The target was the bacterial ribonuclease VapC: MVIDTSALVAILTDEPDAELLEGAVADDPVRTMSTASYLETAIVIESRFGEPGGRELDLWLHRASVALVAVDADQADAARLAYRRYGKGRHRAGLNYGDCFSYALAKVSGQPLLFKGEAFRLTDVAAVH

The starting binder was a nanobody (VHH) of 118 residues: QVQLQESGGGLVQAGGSLRLSCAASAAINDDMVLGWYRQAPGKERAAAAAAIRRNKTFAADSVKGRFTISRDNAKNTVYLQMNSLKPEDTAVYYCAAWLDIWSDEKYWGQGTQVTVSS

Folding the sequences together gives this model.
Amino acid sequence: MVIDTSALVAILTDEPDAELLEGAVADDPVRTMSTASYLETAIVIESRFGEPGGRELDLWLHRASVALVAVDADQADAARLAYRRYGKGRHRAGLNYGDCFSYALAKVSGQPLLFKGEAFRLTDVAAVH
Amino acid sequence: QVQLQESGGGLVQAGGSLRLSCAASAAINDDMVLGWYRQAPGKERAAAAAAIRRNKTFAADSVKGRFTISRDNAKNTVYLQMNSLKPEDTAVYYCAAWLDIWSDEKYWGQGTQVTVSS
Repeated sequence: MVIDTSALVAILTDEPDAELLEGAVADDPVRTMSTASYLETAIVIESRFGEPGGRELDLWLHRASVALVAVDADQADAARLAYRRYGKGRHRAGLNYGDCFSYALAKVSGQPLLFKGEAFRLTDVAAVH
Repeated sequence: QVQLQESGGGLVQAGGSLRLSCAASAAINDDMVLGWYRQAPGKERAAAAAAIRRNKTFAADSVKGRFTISRDNAKNTVYLQMNSLKPEDTAVYYCAAWLDIWSDEKYWGQGTQVTVSS
């Protein structure tokens, strides 16, 4: 699977569906996250919760054995096409800049995406569950 | 728009306790991020001391086990219980809020001085 920022923030802040999301992660032996999504998560968490939040993020990724995948040119091309088709102001899905990297990694790797909210549901990305 | 007002600061001896309160001008709820930040003398920026969202709390290592953040949604109030105070805890303490985890809009209080004497 690929883990989107929306799912990881939900897990780290114990949203009502955090247990369901963690269960989905536990059921998949292949766990990846874009380095772009990692940075977005760190910015959201650390700006609200400080260094303690950042430590919980890094510990969780370590314990879950999540591989951080660098953004390459193939992913940049996939992200560009995703924004063209599904981007904010172009489509009801309304993908923002950060969403396009999670989408791109999922498409290039052939892996399903773990996420929250409706944006990705309105795209052709394969979803976890 | 949320306005935040801190109270409960003051002078206390080392080993003492204080409880800071932060009154919000609007209803607070479980989706909000609520926190206490502190700026020590000579520091350029305030650092997170404690924060809460829903039932999940975060605390800086320097205050873990001594400070407890809580909230009362019915009273629109956030609390910081500060126990076993040390001179190093001397700072201006700010209440802060985000309407939800995804909001870029952050609201700050005016700050309250806490001074811990040896």

The site was mostly helical. One stretch of the target ran from Thr5 through Val9 and Thr13 into a loop bearing Glu15 and Pro16. Another ran from Val44 through Arg48 and Phe49 to Glu56. Residues are numbered sequentially along each chain, without an antibody numbering scheme. All structures and effects on binding described here were computed, and none was measured.

The first variant was Phe58Lys, in the binder's CDR2, where the phenylalanine lay against target Phe49, Pro52, Gly53 and Glu56. Carrying this change, the binder was predicted to bind far worse than the starting design, and the complex could not be modelled reliably. A flexible, charged chain was probably a poor substitute for a ring on this largely nonpolar patch.

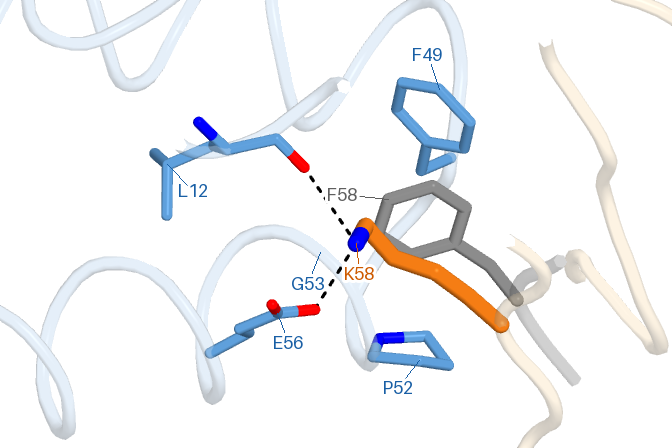
Phe58Lys is shown with the old side chain in gray, the new one in orange, and target residues including Phe49, Pro52 and Glu56 in blue. The close-ups each come from a single predicted structure, whose polar contacts are dashed; the discussion ignores those that don't recur across predictions.

Next came Arg53Leu, Arg54Glu and Ile101Phe. In CDR2, Arg53 had hydrogen-bonded to target Thr13, formed a salt bridge with Glu15 and touched Phe49, while Arg54 rested on target Pro16. In CDR3, Ile101 had contacted target Val9, Val44, Arg48 and Phe49. With these changes, the binder ranked below the starting design in predicted binding. Phe101 also reached target Thr13 and Ile45, but Leu53 made no polar bonds and Glu54 only grazed the target loop. The lost bonds, or an acid placed near an acidic loop, may have outweighed the added packing.

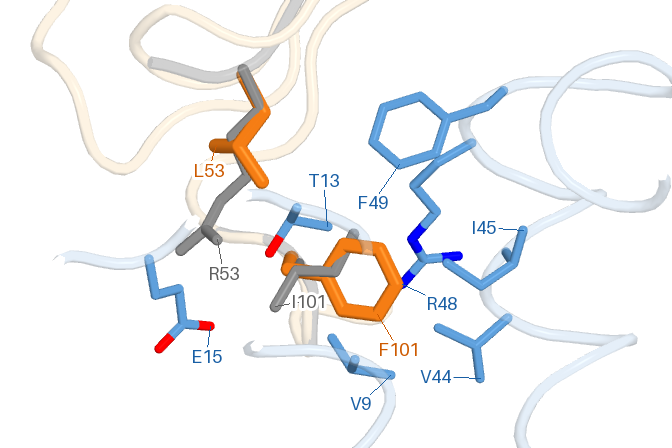
Ile101Phe and Arg53Leu are shown with target Val9, Thr13, Glu15, Ile45 and Phe49.

Arg54Leu, on its own, replaced the arginine resting on target Pro16. This variant was expected to come out ahead of the starting design, and it became the current lead. Leu54 leaned on target Glu15, and binder Lys56 gained a contact with target Thr13. A compact nonpolar side chain may have fitted better along the carbon portion of the glutamate.

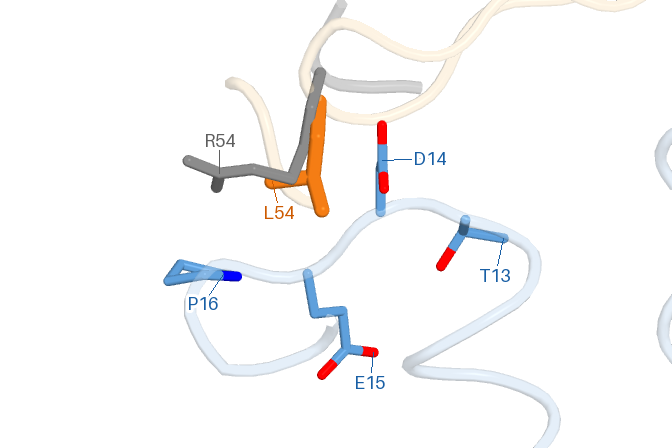
Arg54Leu is shown beside target Thr13, Asp14, Glu15 and Pro16.

Phe58Gly removed the side chain that faced target Phe49 and Gly53. Predicted binding fell steeply against the current lead, and no dependable binding arrangement emerged. Since glycine adds no charge, loss of the ring's packing was a plausible cause shared with the lysine variant.

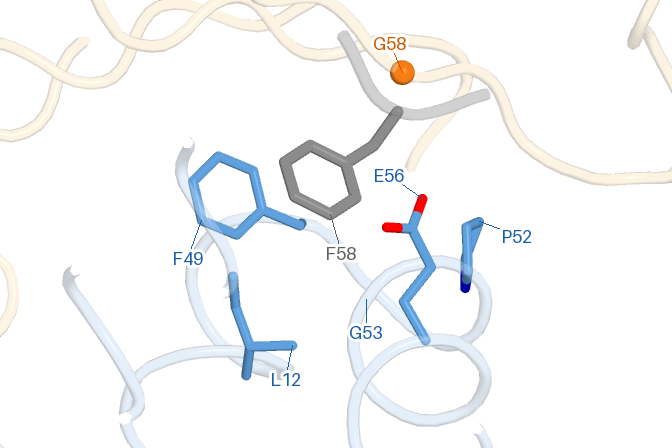
Phe58Gly is laid onto the earlier design's pose, near target Phe49, Pro52 and Gly53.

Arg53Tyr was paired with Trp98Leu. The arginine had engaged target Thr13, Glu15 and Phe49, and the CDR3 tryptophan had covered target Ser47 and Arg48. The variant's modelled binding was judged better, making it the current lead. Tyr53 touched the same partners as the arginine, with a hydrogen bond to target Glu15 in place of the salt bridge. Leu98 retained only target Arg48, and binder Lys56 gained a hydrogen bond to the backbone of target Leu12. Tyrosine's ring and hydroxyl plausibly suited this mixed surface, though the comparison could not separate the two changes.

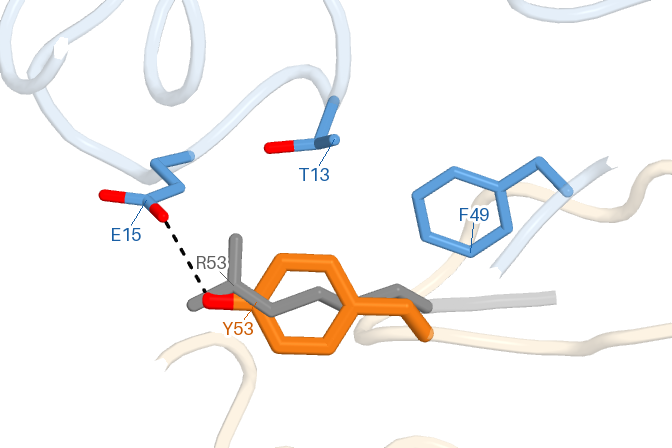
Arg53Tyr is shown with target Thr13, Glu15 and Phe49.

The following variant combined Phe58Tyr, Leu98Trp and Lys106Ala. Phe58 had touched target Phe49 and Gly53, Leu98 had touched target Arg48, and Lys106 in CDR3 had just brushed target Ser47. Carrying all three changes, the binder was predicted to bind better, and it took over as the current lead. Tyr58 stayed on target Phe49, the restored Trp98 regained target Ser47, and Ala106 made no lasting contact. Framework Tyr37 now lay against target Arg48 and hydrogen-bonded to its backbone. Fuller packing around that arginine may have helped, but no single change could be credited.

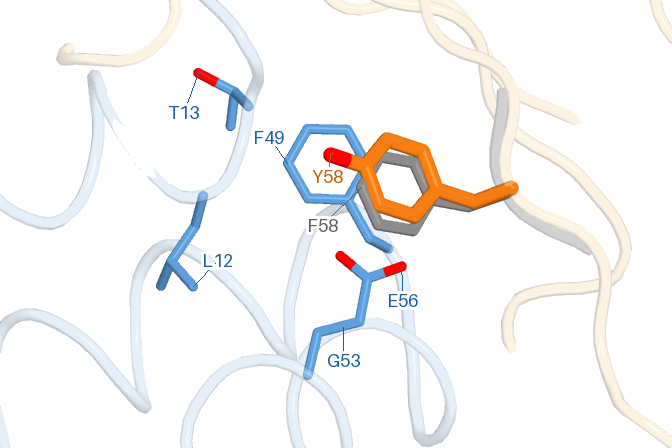
Phe58Tyr is shown near target Leu12, Phe49, Gly53 and Glu56.

Ala51Asn, Lys56Gln and Tyr58Ser were then made together in CDR2. Ala51 and Tyr58 had both touched target Phe49. Lys56 had linked the two stretches of the site, contacting target Leu12 and Thr13 while pairing with target Glu56. With these changes, the binder's computed ranking dropped far below the current lead, and its placement was uncertain. Removing the ring at 58 fitted the earlier losses, although losing the lysine's charge or enlarging position 51 could have contributed.

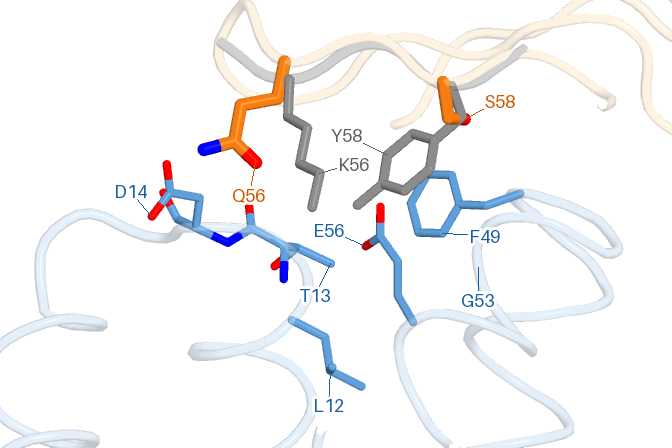
Tyr58Ser and Lys56Gln are laid onto the earlier design's pose, with target Leu12, Thr13, Phe49 and Glu56.

Another CDR2 variant carried Tyr53Val, Leu54Phe and Tyr58Val. Both tyrosines had contacted target Phe49, and Tyr53 and Leu54 had both contacted target Glu15. It was expected to finish far behind the current lead, and it gave no trustworthy model of the complex. Valine is nonpolar but short, so it probably could not cover what either ring had covered.

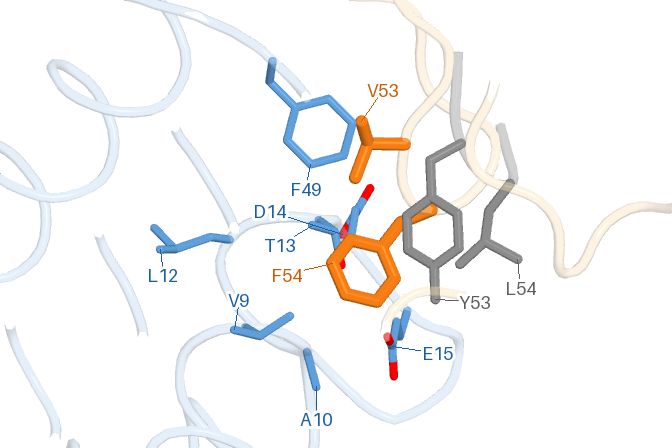
Tyr53Val and Leu54Phe are laid onto the earlier design's pose, with target Thr13, Asp14, Glu15 and Phe49.

Ala51Ile and Leu54Phe enlarged the residues touching target Phe49 and Glu15, respectively. Computed binding was sharply down against the current lead. Phe54 reached target Glu15 and Pro16, but Ile51 only skimmed target Arg48 and Phe49. Binder Val33, in CDR1, lost target Phe49, and binder Tyr37 lost its hold on target Arg48. The branched isoleucine may have wedged this region apart, though an effect of Phe54 could not be excluded.

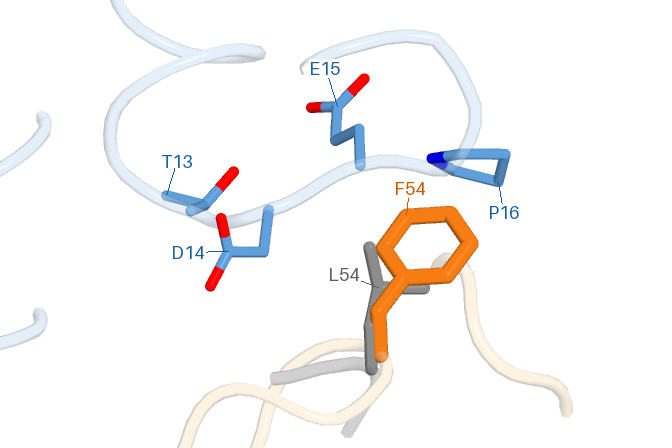
Leu54Phe is shown beside target Thr13, Asp14, Glu15 and Pro16.

Ala51Ser, Tyr53Asn and Ser103Glu followed. Ala51 had sat on target Phe49, Tyr53 had spanned target Thr13, Glu15 and Phe49, and the backbone of Ser103 in CDR3 had hydrogen-bonded to target Arg48. Predicted binding was judged much worse than that of the current lead. Ser51 bonded to the backbone of target Arg48 and Glu103 preserved the main-chain bond, but Asn53 kept only target Phe49. The new hydrogen bonding apparently did not repay the lost packing.

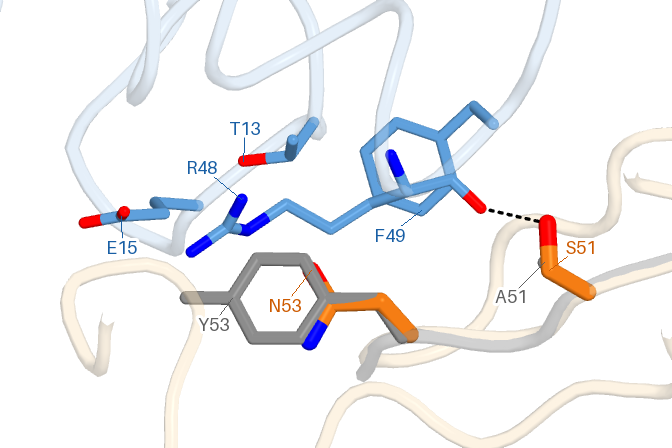
Tyr53Asn and Ala51Ser are shown with target Thr13, Glu15, Arg48 and Phe49.

Tyr53Val, Tyr58Trp and Ser103Gly altered both rings on target Phe49 and a residue whose backbone held target Arg48. Carrying these changes, the binder was predicted to bind far more weakly than the current lead. No reliable complex was available to explain why. Tryptophan may have been too bulky, but the shortened side chain at 53 or a more flexible CDR3 could also have been responsible.

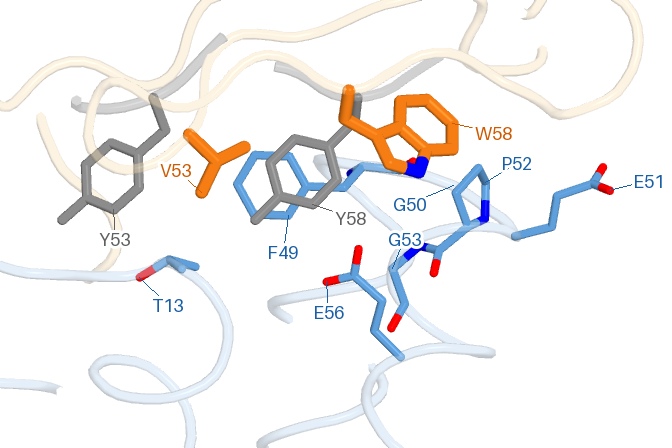
Tyr53Val and Tyr58Trp are laid onto the earlier design's pose, with target Thr13, Phe49, Pro52 and Glu56.

Tyr53Arg returned the starting residue to the spot where tyrosine lay across target Thr13, Glu15 and Phe49. With this single change, the binder ranked below the current lead in predicted binding. Arg53 recovered its hydrogen bond to target Thr13 and its salt bridge with target Glu15. This isolated a preference for tyrosine, perhaps because a rigid ring packs well and costs less to strip of water than a charged group.

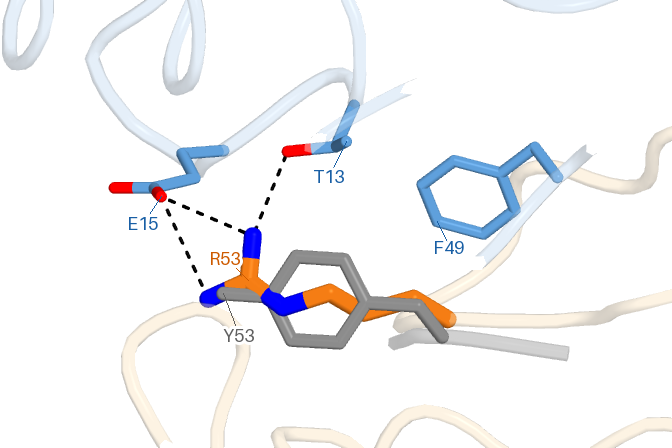
Tyr53Arg is shown with target Thr13, Glu15 and Phe49.

Leu54Arg, Tyr58Phe and Ser103Arg replaced residues that had contacted target Glu15, Phe49 and Arg48, respectively. The variant was expected to come out behind the current lead. Arg54 formed a salt bridge with target Glu15, Phe58 touched target Phe49 and Gly53, and Arg103 kept the backbone bond, while binder Tyr37 stopped packing against target Arg48. The result agreed with the earlier preference for leucine at 54, and a positive charge near target Arg48 may have added a cost.

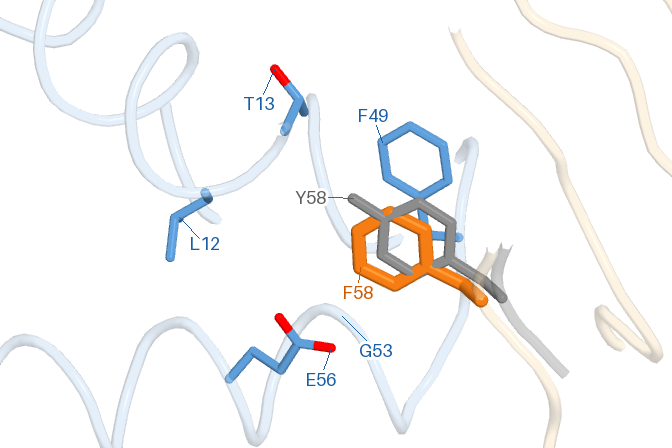
Tyr58Phe is shown near target Leu12, Phe49, Gly53 and Glu56.

Tyr58Met exchanged the ring on target Phe49 for a flexible nonpolar chain. Modelled binding was down relative to the current lead. Met58 still reached target Phe49 and Gly53, so the complex held together where the lysine and glycine versions had not. Nonpolar bulk seemed to do part of the job, with tyrosine's flat ring doing it better.

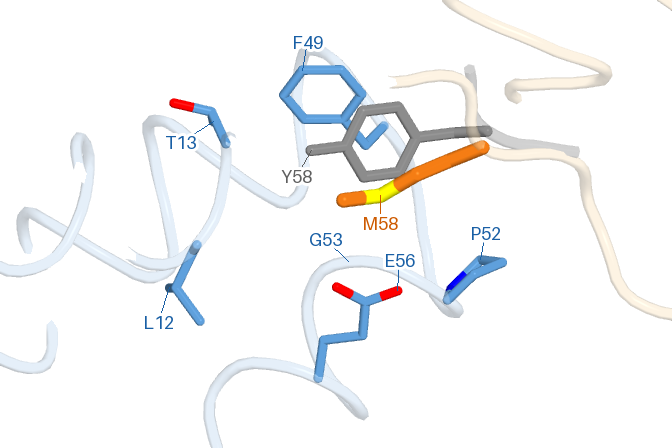
Tyr58Met is shown near target Phe49, Pro52, Gly53 and Glu56.

Tyr53Ser, Tyr58His and Trp98Glu replaced the two tyrosines around target Phe49 and the tryptophan over target Ser47 and Arg48. Computed binding was judged far worse than that of the current lead, and the binder could not be placed with confidence. Smaller, more polar side chains probably gave up too much packing, whatever attraction the glutamate offered target Arg48.

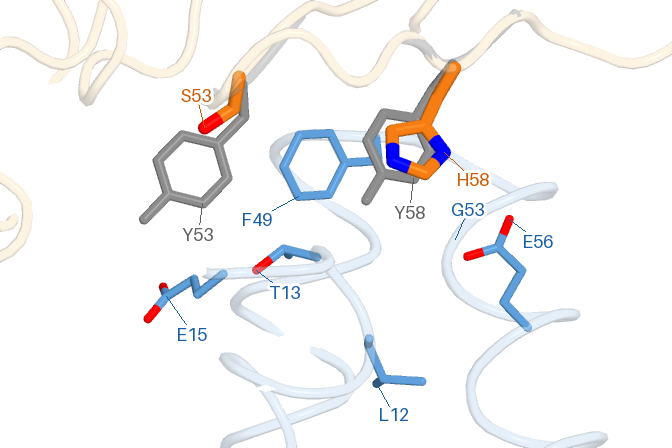
Tyr58His and Tyr53Ser are laid onto the earlier design's pose, with target Thr13, Glu15, Phe49 and Gly53.

The best design overall carried Arg53Tyr, Arg54Leu, Phe58Tyr and Lys106Ala, with Trp98 restored. Its interface was modelled with confidence, and it was predicted to bind far better than the starting design.

Its sequence was: QVQLQESGGGLVQAGGSLRLSCAASAAINDDMVLGWYRQAPGKERAAAAAAIYLNKTYAADSVKGRFTISRDNAKNTVYLQMNSLKPEDTAVYYCAAWLDIWSDEAYWGQGTQVTVSS

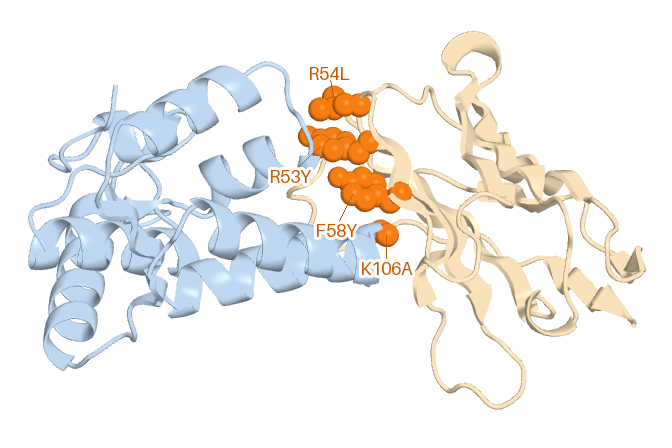
The final complex is shown with the target in pale blue, the binder in pale orange, and the side chains that differ from the start as orange spheres.

The predictions favored a binder that enclosed target Phe49 and held the neighboring Arg48. Binder Val33, Ala51, Tyr53, Tyr58 and Ile101 surrounded the phenylalanine, while Tyr37, Trp98 and the backbones of Ile101 and Ser103 engaged the arginine. At the edges, binder Trp102 covered target Thr5, Ser6 and Val9, and binder Lys56 and Asp61 paired with target Glu56 and Arg55, although none of these edge contacts was tested alone.

The clearest predicted preferences on the binder were tyrosine over arginine at 53, leucine over arginine at 54, and a tyrosine or phenylalanine ring at 58. Evidence for a small residue at 51 was weaker because it came from combined changes, and the contributions of Trp98 and Ala106 were never isolated. The predictions argued against lysine or glycine at 58, less strongly against methionine there, and against trading the packing of Tyr53 or Leu54 for a salt bridge with target Glu15.